# Side-chain swaps in an antibody Fv against the Grb14 Ras-associating domain

The target was the Ras-associating domain of mouse growth factor receptor-bound protein 14 (Grb14), a signalling adaptor. The antibody's site covered a helix, the loop after it and a neighbouring strand.

Target sequence: KKQVIKVYSEDETSRALEVPSDITARDVCQLLILKNHYVDDNSWTLFEHLSHIGLERTVEDHELPTEVLSHWGVEEDNKLYLRKNYA

Starting Fv: VH: EVQLVESGGGLVQPGRSLRLSCTASGFTFRDYDMSWVRQAPGKGLEWVAEIIRGPPFHHTEYAESVKGRFTISRDDSKSIVYLQMNSLRTEDTALYYCTRENRKLNEDRGRNSSFMDVWGKGTTVTVSS VL: DIQMTQSPSSVSASVGDRVTITCRASQSVGAYLNWYQQKPGKAPKLLIYAASTLQSGVPSRFSGSGSGTDFTLTISSLQPEDFASYFCQQMYSLVYTFGGGTKVEME

The predicted pose of the binder on its target:
């Protein structure tokens, strides 16, 4: 079963991807690394941005982005970002 | 010795379907992204579709002119790329090339350079009444 | 889509001439610009990737330059085997686009 997810880059451009509904956050990162031709240096991570409350959190590798999106309210304007994880 | 050989082209009427195949040899097929590029008679090159390597799966991308009508797929066990072309139109008439995409690592940048380094000879699709 | 505008569409030249072909992108593609050569009846052949890097086996008379939106392919001294069509291509966006091509013909 497939679902469309939308992922933003730091420059606010976005990409809609048709993915399996049970795809992990780890696999979404790998997919985007491949499609964007990024260098895979193990620093790319998904972030959930909750616009209505101004909070962000890291989406853990095992989480399902489709489930994360399912908890969002329609009017909340929340986003997923692909960003480098600064260490 | 690296080679791509397309097949499946022919003469078909508008609205019909055709499936192209591209057989790869001489390299580790599963490690490469693949594309189809077409060239209408006397015209320039037009990228048509791409299918990336895995894992986690083989995501695809299409030119707007073919989206919804064409489907690219691959079989890594047979080293074959396919292009299923449905609802063909006269403007789809072209020589269809299979291409291998390659990448060069750029250590001081966050992004690789990408290019099409291997091309087949192409297979001709003619869509005519 | 990023549009690639190539000029000139054709050029007549003699062996030994310096030939310059330009390619302009509708928006920045960084250095993610490739050049291909296509002889009549043959498949395209990669010449240059990353704007200026020569592919293995390509003669040094070919060179590329540019970044962002404006790019140039130069053949420093045209040889008989260089009469062909040349295409630029961006692979910066997900939708790869080619320039319209430049045909280099014998004068």
């Amino acid at each position: 079963k497939k679902q469309v997810i939308k992922v933003y880059s730091e420059d606010e451009t976005s990409r809609a991807l048709e993915v399996p509904s049970d795809i992990t956050a780890r696999d979404v990162c790998q997919l985007l690394i491949l499609k964007n031709h990024y260098v895979d240096d193990n620093s790319w991570t998904l972030f959930e941005h909750l616009s209505h409350i101004g909070l962000e959190r890291t989406v853990e590798d095992h989480e399902l982005p489709t489930e994360v999106l399912s908890h969002w309210g329609v009017e909340e304007d929340n986003k997923l970002y692909l960003r480098k994880n600064y260490a | 010795e690296v080679q791509l050989v397309e097949s499946g082209g022919g003469l078909v009427q508008p609205g019909r379907s055709l499936r192209l195949s591209c057989t790869a040899s001489g390299f580790t097929f599963r490690d490469y992204d693949m594309s189809w590029v077409r060239q209408a008679p006397g015209k320039g090159l037009e990228w048509v579709a791409e299918i990336i390597r895995g894992p986690p799966f083989h995501h695809t991308e299409y030119a707007e002119s073919v989206k919804g009508r064409f489907t690219i797929s691959r079989d890594d066990s047979k080293s074959i790329v396919y292009l299923q072309m449905n609802s063909l139109r006269t403007e789809d008439t072209a020589l269809y090339y299979c291409t291998r995409e390659n990448r060069k690592l750029n250590e001081d940048r966050g992004r690789n350079s990408s290019f099409m380094d291997v091309w087949g000879k192409g297979t001709t699709v003619t869509v005519s009444s | 889509d990023i549009q690639m505008t190539q000029s000139p569409s054709s050029v007549s030249a003699s062996v030994g001439d310096r030939v310059t072909i330009t390619c302009r992108a509708s928006q920045s593609v960084g250095a993610y610009l490739n050049w291909y050569q296509q002889k009549p009846g043959k498949a395209p052949k990669l010449l240059i990737y990353a704007a200026s890097t020569l592919q293995s086996g390509v003669p040094s008379r070919f060179s590329g330059s540019g970044s962002g939106t404006d790019f140039t392919l130069t053949i420093s001294s045209l040889q008989p085997e260089d009469f062909a069509s040349y295409f630029c291509q961006q692979m910066y966006s997900l939708v790869y686009t080619f320039g319209g091509g430049t045909k280099v013909e014998m004068e």

All structures and effects on binding were computed from a model's assessment of the interface, and none was measured. Residues are numbered sequentially along each chain.

At the start, heavy-chain CDR-H2 lay against the target helix around L31 and L34, while CDR-H3 paired with the backbone of target H37 and V39. Light-chain CDR-L3 reached target R15, K35 and H37. Each mutant was built on the best design so far, the parent, and compared with it.

## 1. Heavy-chain H59K + R109F, light-chain L94E

Heavy-chain H59K + R109F with light-chain L94E was predicted to be strongly deleterious. In the parent, heavy-chain H59 hydrogen-bonded to target E18 and K35, heavy-chain R109 grazed target V39, and light-chain L94 rested on target R15 and K35. The mutant could not be placed reliably, so its contacts offered no explanation. The parent was kept.

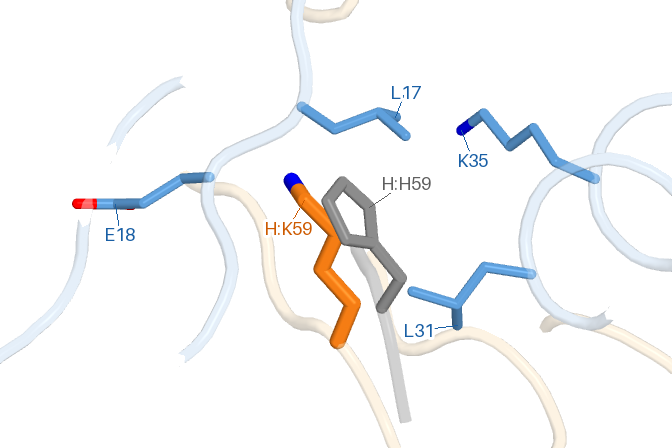
Heavy-chain H59K beside target L17, E18, L31 and K35, with the old side chain gray, the new one orange and target residues blue. Only one of the repeated predictions is pictured each time, with dashes for its possible hydrogen bonds; some don't hold up in repeat predictions, and the text doesn't count them.

## 2. Heavy-chain G54L + N112V

Heavy-chain G54L + N112V scored above the parent and replaced it. In CDR-H2, leucine reached target Q30, where glycine had made no lasting contact. In CDR-H3, valine kept the backbone hydrogen bond to target H37 and added packing against V39. Heavy-chain E50 also gained a salt bridge to target K35. Added nonpolar contact plausibly helped, though neither swap was tested alone.

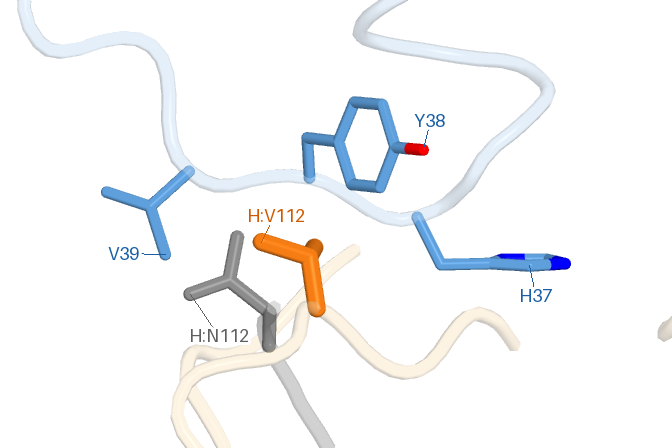
Heavy-chain N112V with target H37, Y38 and V39.

## 3. Heavy-chain H59L

Heavy-chain H59L was expected to reduce affinity sharply. Leucine retained histidine's contact with target L31 and added P20, but the Fv shifted, separating heavy-chain E50 from target K35 and heavy-chain I52 from target L34. Histidine's flat, polar ring may seat CDR-H2 in a way that branched leucine cannot. H59 stayed.

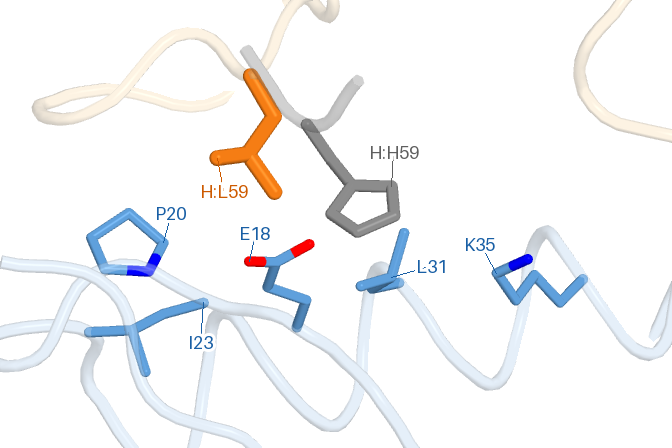
Heavy-chain H59L among target E18, P20, I23, L31 and K35.

## 4. Heavy-chain D33Q + P56S + F57Y

Heavy-chain D33Q + P56S + F57Y was predicted to stabilize the complex greatly and became the parent. Proline had only brushed target D27, whereas serine hydrogen-bonded to it through both backbone and side chain. Serine offers a carboxylate the backbone NH and hydroxyl that proline lacks.

Tyrosine kept phenylalanine's packing against target P20 and I23 and extended to D27, while the CDR-H1 glutamine settled against target L34. Heavy-chain L54 also gained contact with target D27 and L31. A closer fit around D27 probably contributed, although the gain belonged to the swaps as a group.

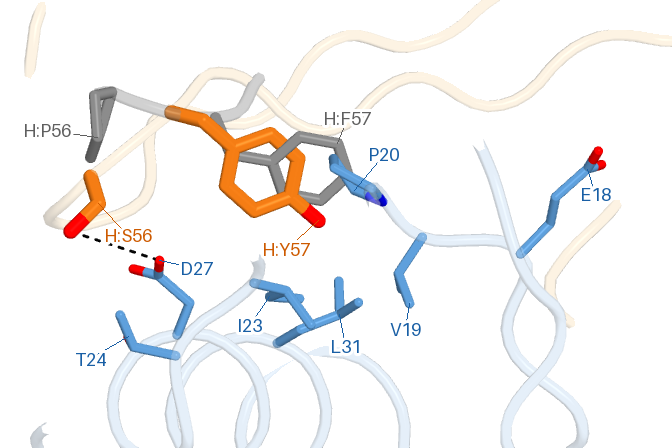
Heavy-chain P56S + F57Y with target E18, V19, P20, I23, T24, D27 and L31.

## 5. Heavy-chain P55D, light-chain Y32S + L94Q

With heavy-chain P55D and light-chain Y32S + L94Q, the Fv was much less likely to bind, by the model. Light-chain Q94 formed hydrogen bonds to target R15, K35 and N36. However, light-chain S32 lost the ring's contact with target H37, and heavy-chain D55 gave up proline's packing against target R26 and Q30. The backbone bond from heavy-chain S56 to target D27 also disappeared, perhaps because the new aspartate repelled D27. The swaps were dropped.

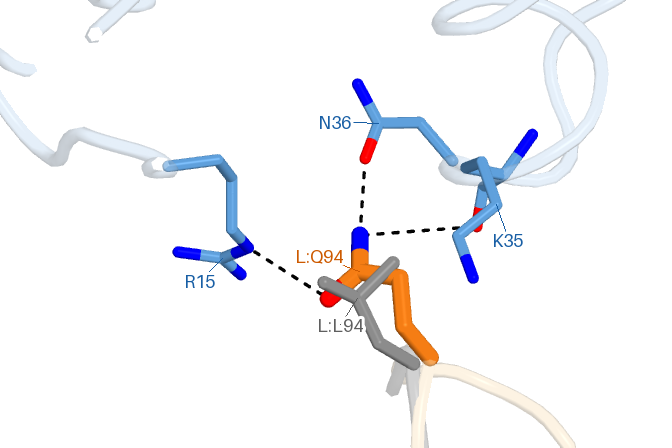
Light-chain L94Q with target R15, K35 and N36, the old binder laid onto the new pose.

## 6. Heavy-chain Q33D + H58S + R111K

Heavy-chain Q33D + H58S + R111K was predicted to be neutral, so the parent remained. Aspartate loosened the contact with target L34, and lysine only skimmed target H37 and Y38, where arginine had packed. Position 58 had no persistent contact in either form. This suggested that heavy-chain Q33 had contributed little to mutant 4.

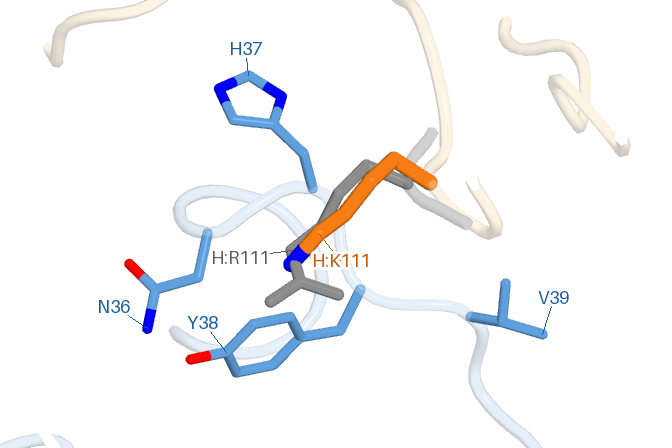
Heavy-chain R111K alongside target N36, H37, Y38 and V39.

## 7. Heavy-chain E50D + S56Y, light-chain M91Y

Heavy-chain E50D + S56Y with light-chain M91Y scored far below the parent and was set aside. The shorter heavy-chain D50 no longer reached target K35. Heavy-chain Y56 left target D27 for Q30, L34 and D40, and the Fv moved, stripping heavy-chain L54 of its helix contacts. Tyrosine may have been too bulky for serine's place. Closer contact between light-chain Y91 and target H37 did not compensate.

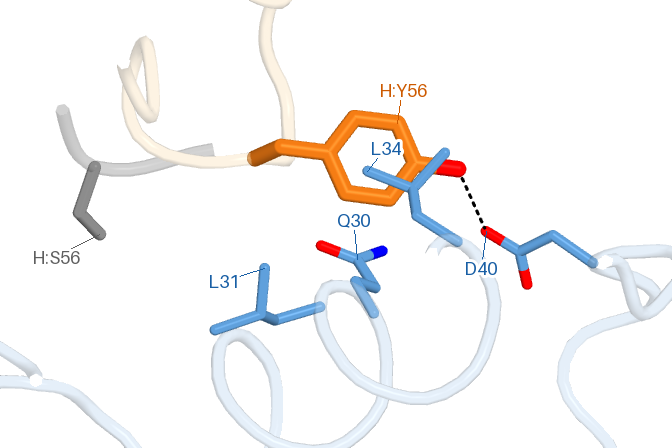
Heavy-chain S56Y with target Q30, L31, L34 and D40, the old binder laid onto the new pose.

## 8. Light-chain G30R

Light-chain G30R was expected to enhance affinity and was carried forward. This CDR-L1 glycine had no stable hold on the target, but arginine formed a salt bridge with target D11. A backbone hydrogen bond to target H37 also passed from light-chain Y92 to M91. The swap stood alone, so it earned the credit, most likely because a long, positive side chain could reach an acid at the site's edge.

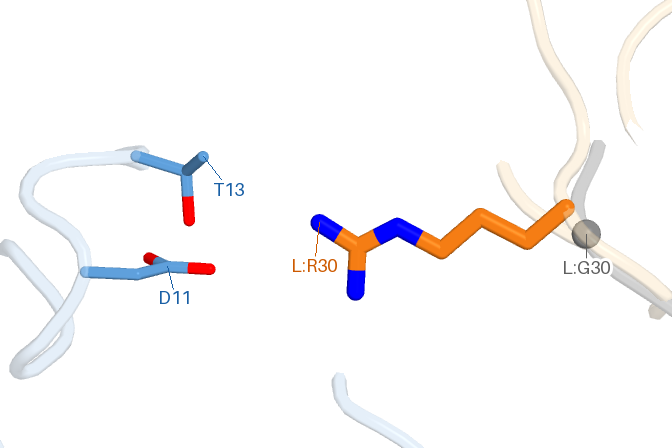
Light-chain G30R near target D11 and T13.

## 9. Heavy-chain R111K, light-chain R30G

Heavy-chain R111K with light-chain R30G was predicted to destabilize the complex, and the parent stood. Glycine removed the salt bridge to target D11, while lysine loosened the packing against target H37 and Y38. Since R111K had been tolerated within mutant 6, losing light-chain R30 was the likelier cause.

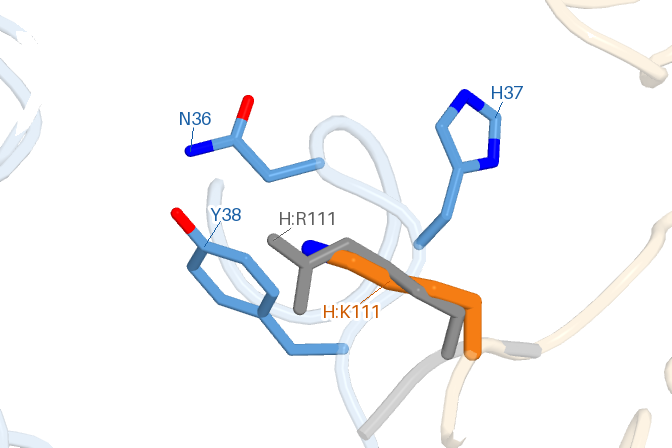
Heavy-chain R111K next to target N36, H37 and Y38.

## 10. Heavy-chain V112Y, light-chain Y92V

Heavy-chain V112Y with light-chain Y92V scored below the parent and was not kept. Heavy-chain Y112 preserved the backbone bonding to target H37 and the packing against V39, and light-chain V92 still bonded through its backbone to target R15. These unchanged contacts did not explain the result. Elsewhere, heavy-chain K67 lost its salt bridge to target E18, and heavy-chain R103 its hydrogen bond to target Y38.

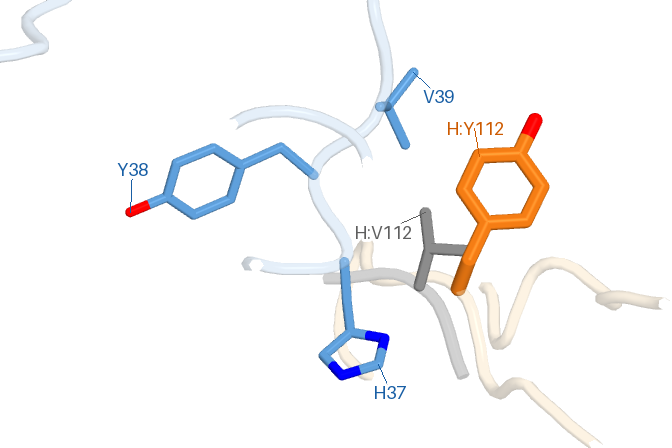
Heavy-chain V112Y with target H37, Y38 and V39.

## 11. Heavy-chain S56Y + G110I

Heavy-chain S56Y + G110I was predicted to destabilize the complex severely. In CDR-H3, isoleucine met target Y38 and paired with the backbone of V39, which glycine had only grazed. But tyrosine again abandoned serine's hydrogen bonds to target D27 and lay against Q30, L31 and L34, while heavy-chain L54 lost target D27 and Q30. The resemblance to mutant 7 pointed to S56Y. The parent was retained.

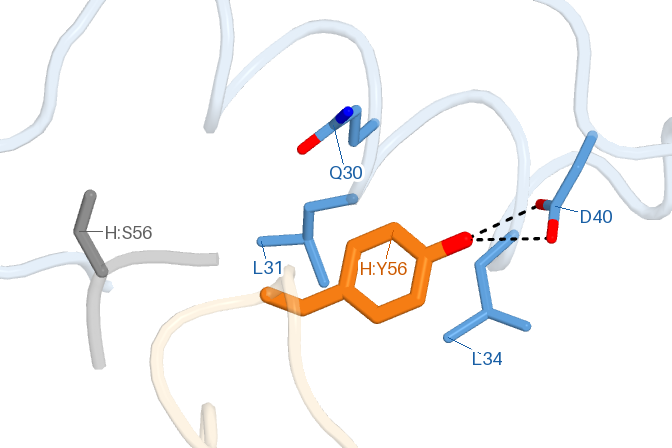
Heavy-chain S56Y beside target Q30, L31, L34 and D40.

## 12. Heavy-chain L54Y + Y57H, light-chain Y92D

Heavy-chain L54Y + Y57H with light-chain Y92D was predicted to be highly deleterious and was discarded. Heavy-chain Y54 exchanged leucine's contacts with target D27 and L31 for L34. Heavy-chain H57 hydrogen-bonded to target D22 and D27 but lost I23, and heavy-chain S56 lost its backbone bond to D27. Light-chain D92 gained a salt bridge to target R15, yet the new polar contacts apparently could not offset a disturbed CDR-H2.

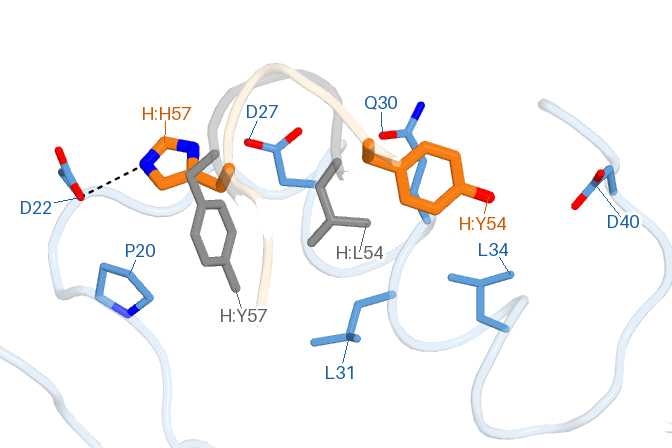
Heavy-chain L54Y + Y57H with target P20, D22, D27, Q30, L31, L34 and D40.

## 13. Heavy-chain L54D, light-chain R30Y + L94D

Heavy-chain L54D with light-chain R30Y + L94D made the Fv far less likely to bind, by the model, leaving the parent in place. Light-chain D94 formed salt bridges with target R15 and K35 but lost leucine's contact with L17. Light-chain Y30 forfeited the bridge to target D11. Heavy-chain D54 came away from the helix, plausibly because an acid suits neither target D27 nor nonpolar L31.

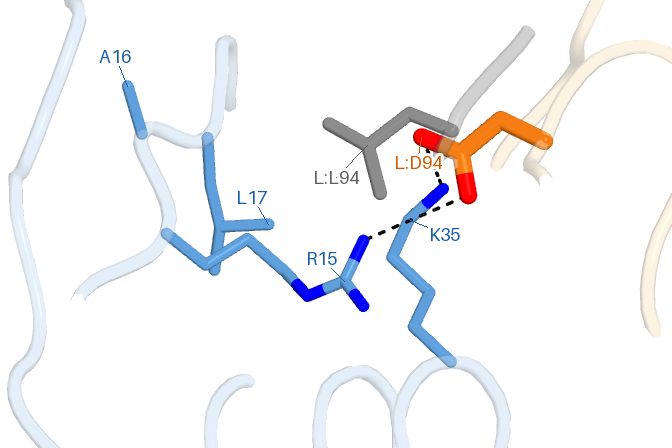
Light-chain L94D among target R15, A16, L17 and K35.

## 14. Heavy-chain G110I

Heavy-chain G110I was predicted to be neutral and was not adopted. Like glycine, isoleucine made only glancing contact with target V39, and small gains and losses elsewhere seemed to balance. Its neutrality on its own strengthened the case against S56Y in mutant 11.

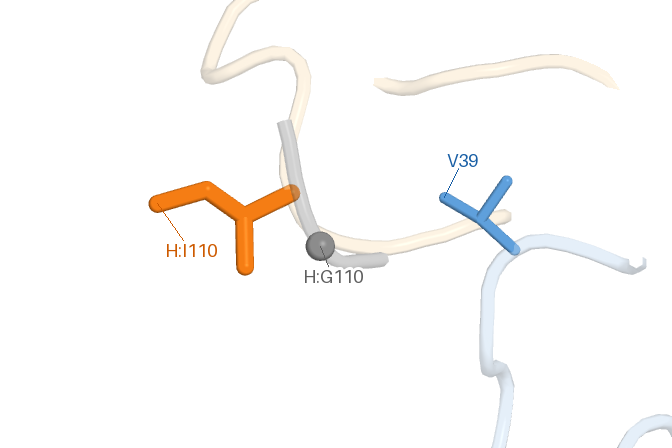
Heavy-chain G110I near target V39.

## The best design and what the target wants

Mutant 8 was the best overall, scoring far above the start with a confidently predicted interface. It carried heavy-chain D33Q + G54L + P56S + F57Y + N112V and light-chain G30R.

Final Fv: VH: EVQLVESGGGLVQPGRSLRLSCTASGFTFRDYQMSWVRQAPGKGLEWVAEIIRLPSYHHTEYAESVKGRFTISRDDSKSIVYLQMNSLRTEDTALYYCTRENRKLNEDRGRVSSFMDVWGKGTTVTVSS VL: DIQMTQSPSSVSASVGDRVTITCRASQSVRAYLNWYQQKPGKAPKLLIYAASTLQSGVPSRFSGSGSGTDFTLTISSLQPEDFASYFCQQMYSLVYTFGGGTKVEME

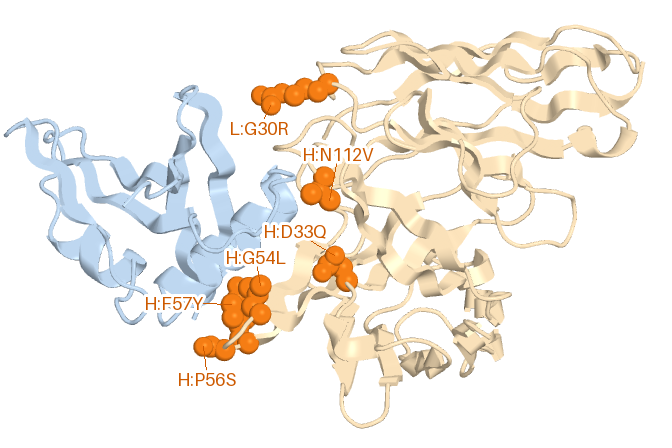
The whole final complex, with the target pale blue, the binder pale orange and side chains that differ from the start as orange spheres.

The predictions favored a CDR-H2 fitted closely to the target helix. On the heavy chain, that meant leucine at 54 and proline at 55 for packing, a small hydrogen-bond donor at 56 for target D27, and tyrosine at 57 over target P20 and I23. They also favored histidine at 59 and a glutamate at 50, long enough to reach target K35.

Around this core, the model preferred heavy-chain V112 along target H37 and V39, light-chain Y32 against target H37, light-chain L94 against target R15, L17 and K35, and positive light-chain R30 opposite target D11.

The clearest things to avoid were leucine at heavy-chain 59 and a bulky ring at 56. Acids at heavy-chain 54 or 55 and polar replacements for light-chain L94 also looked unfavorable, though they appeared only in combinations. New salt bridges did not rescue the predicted binding of mutants that disturbed CDR-H2.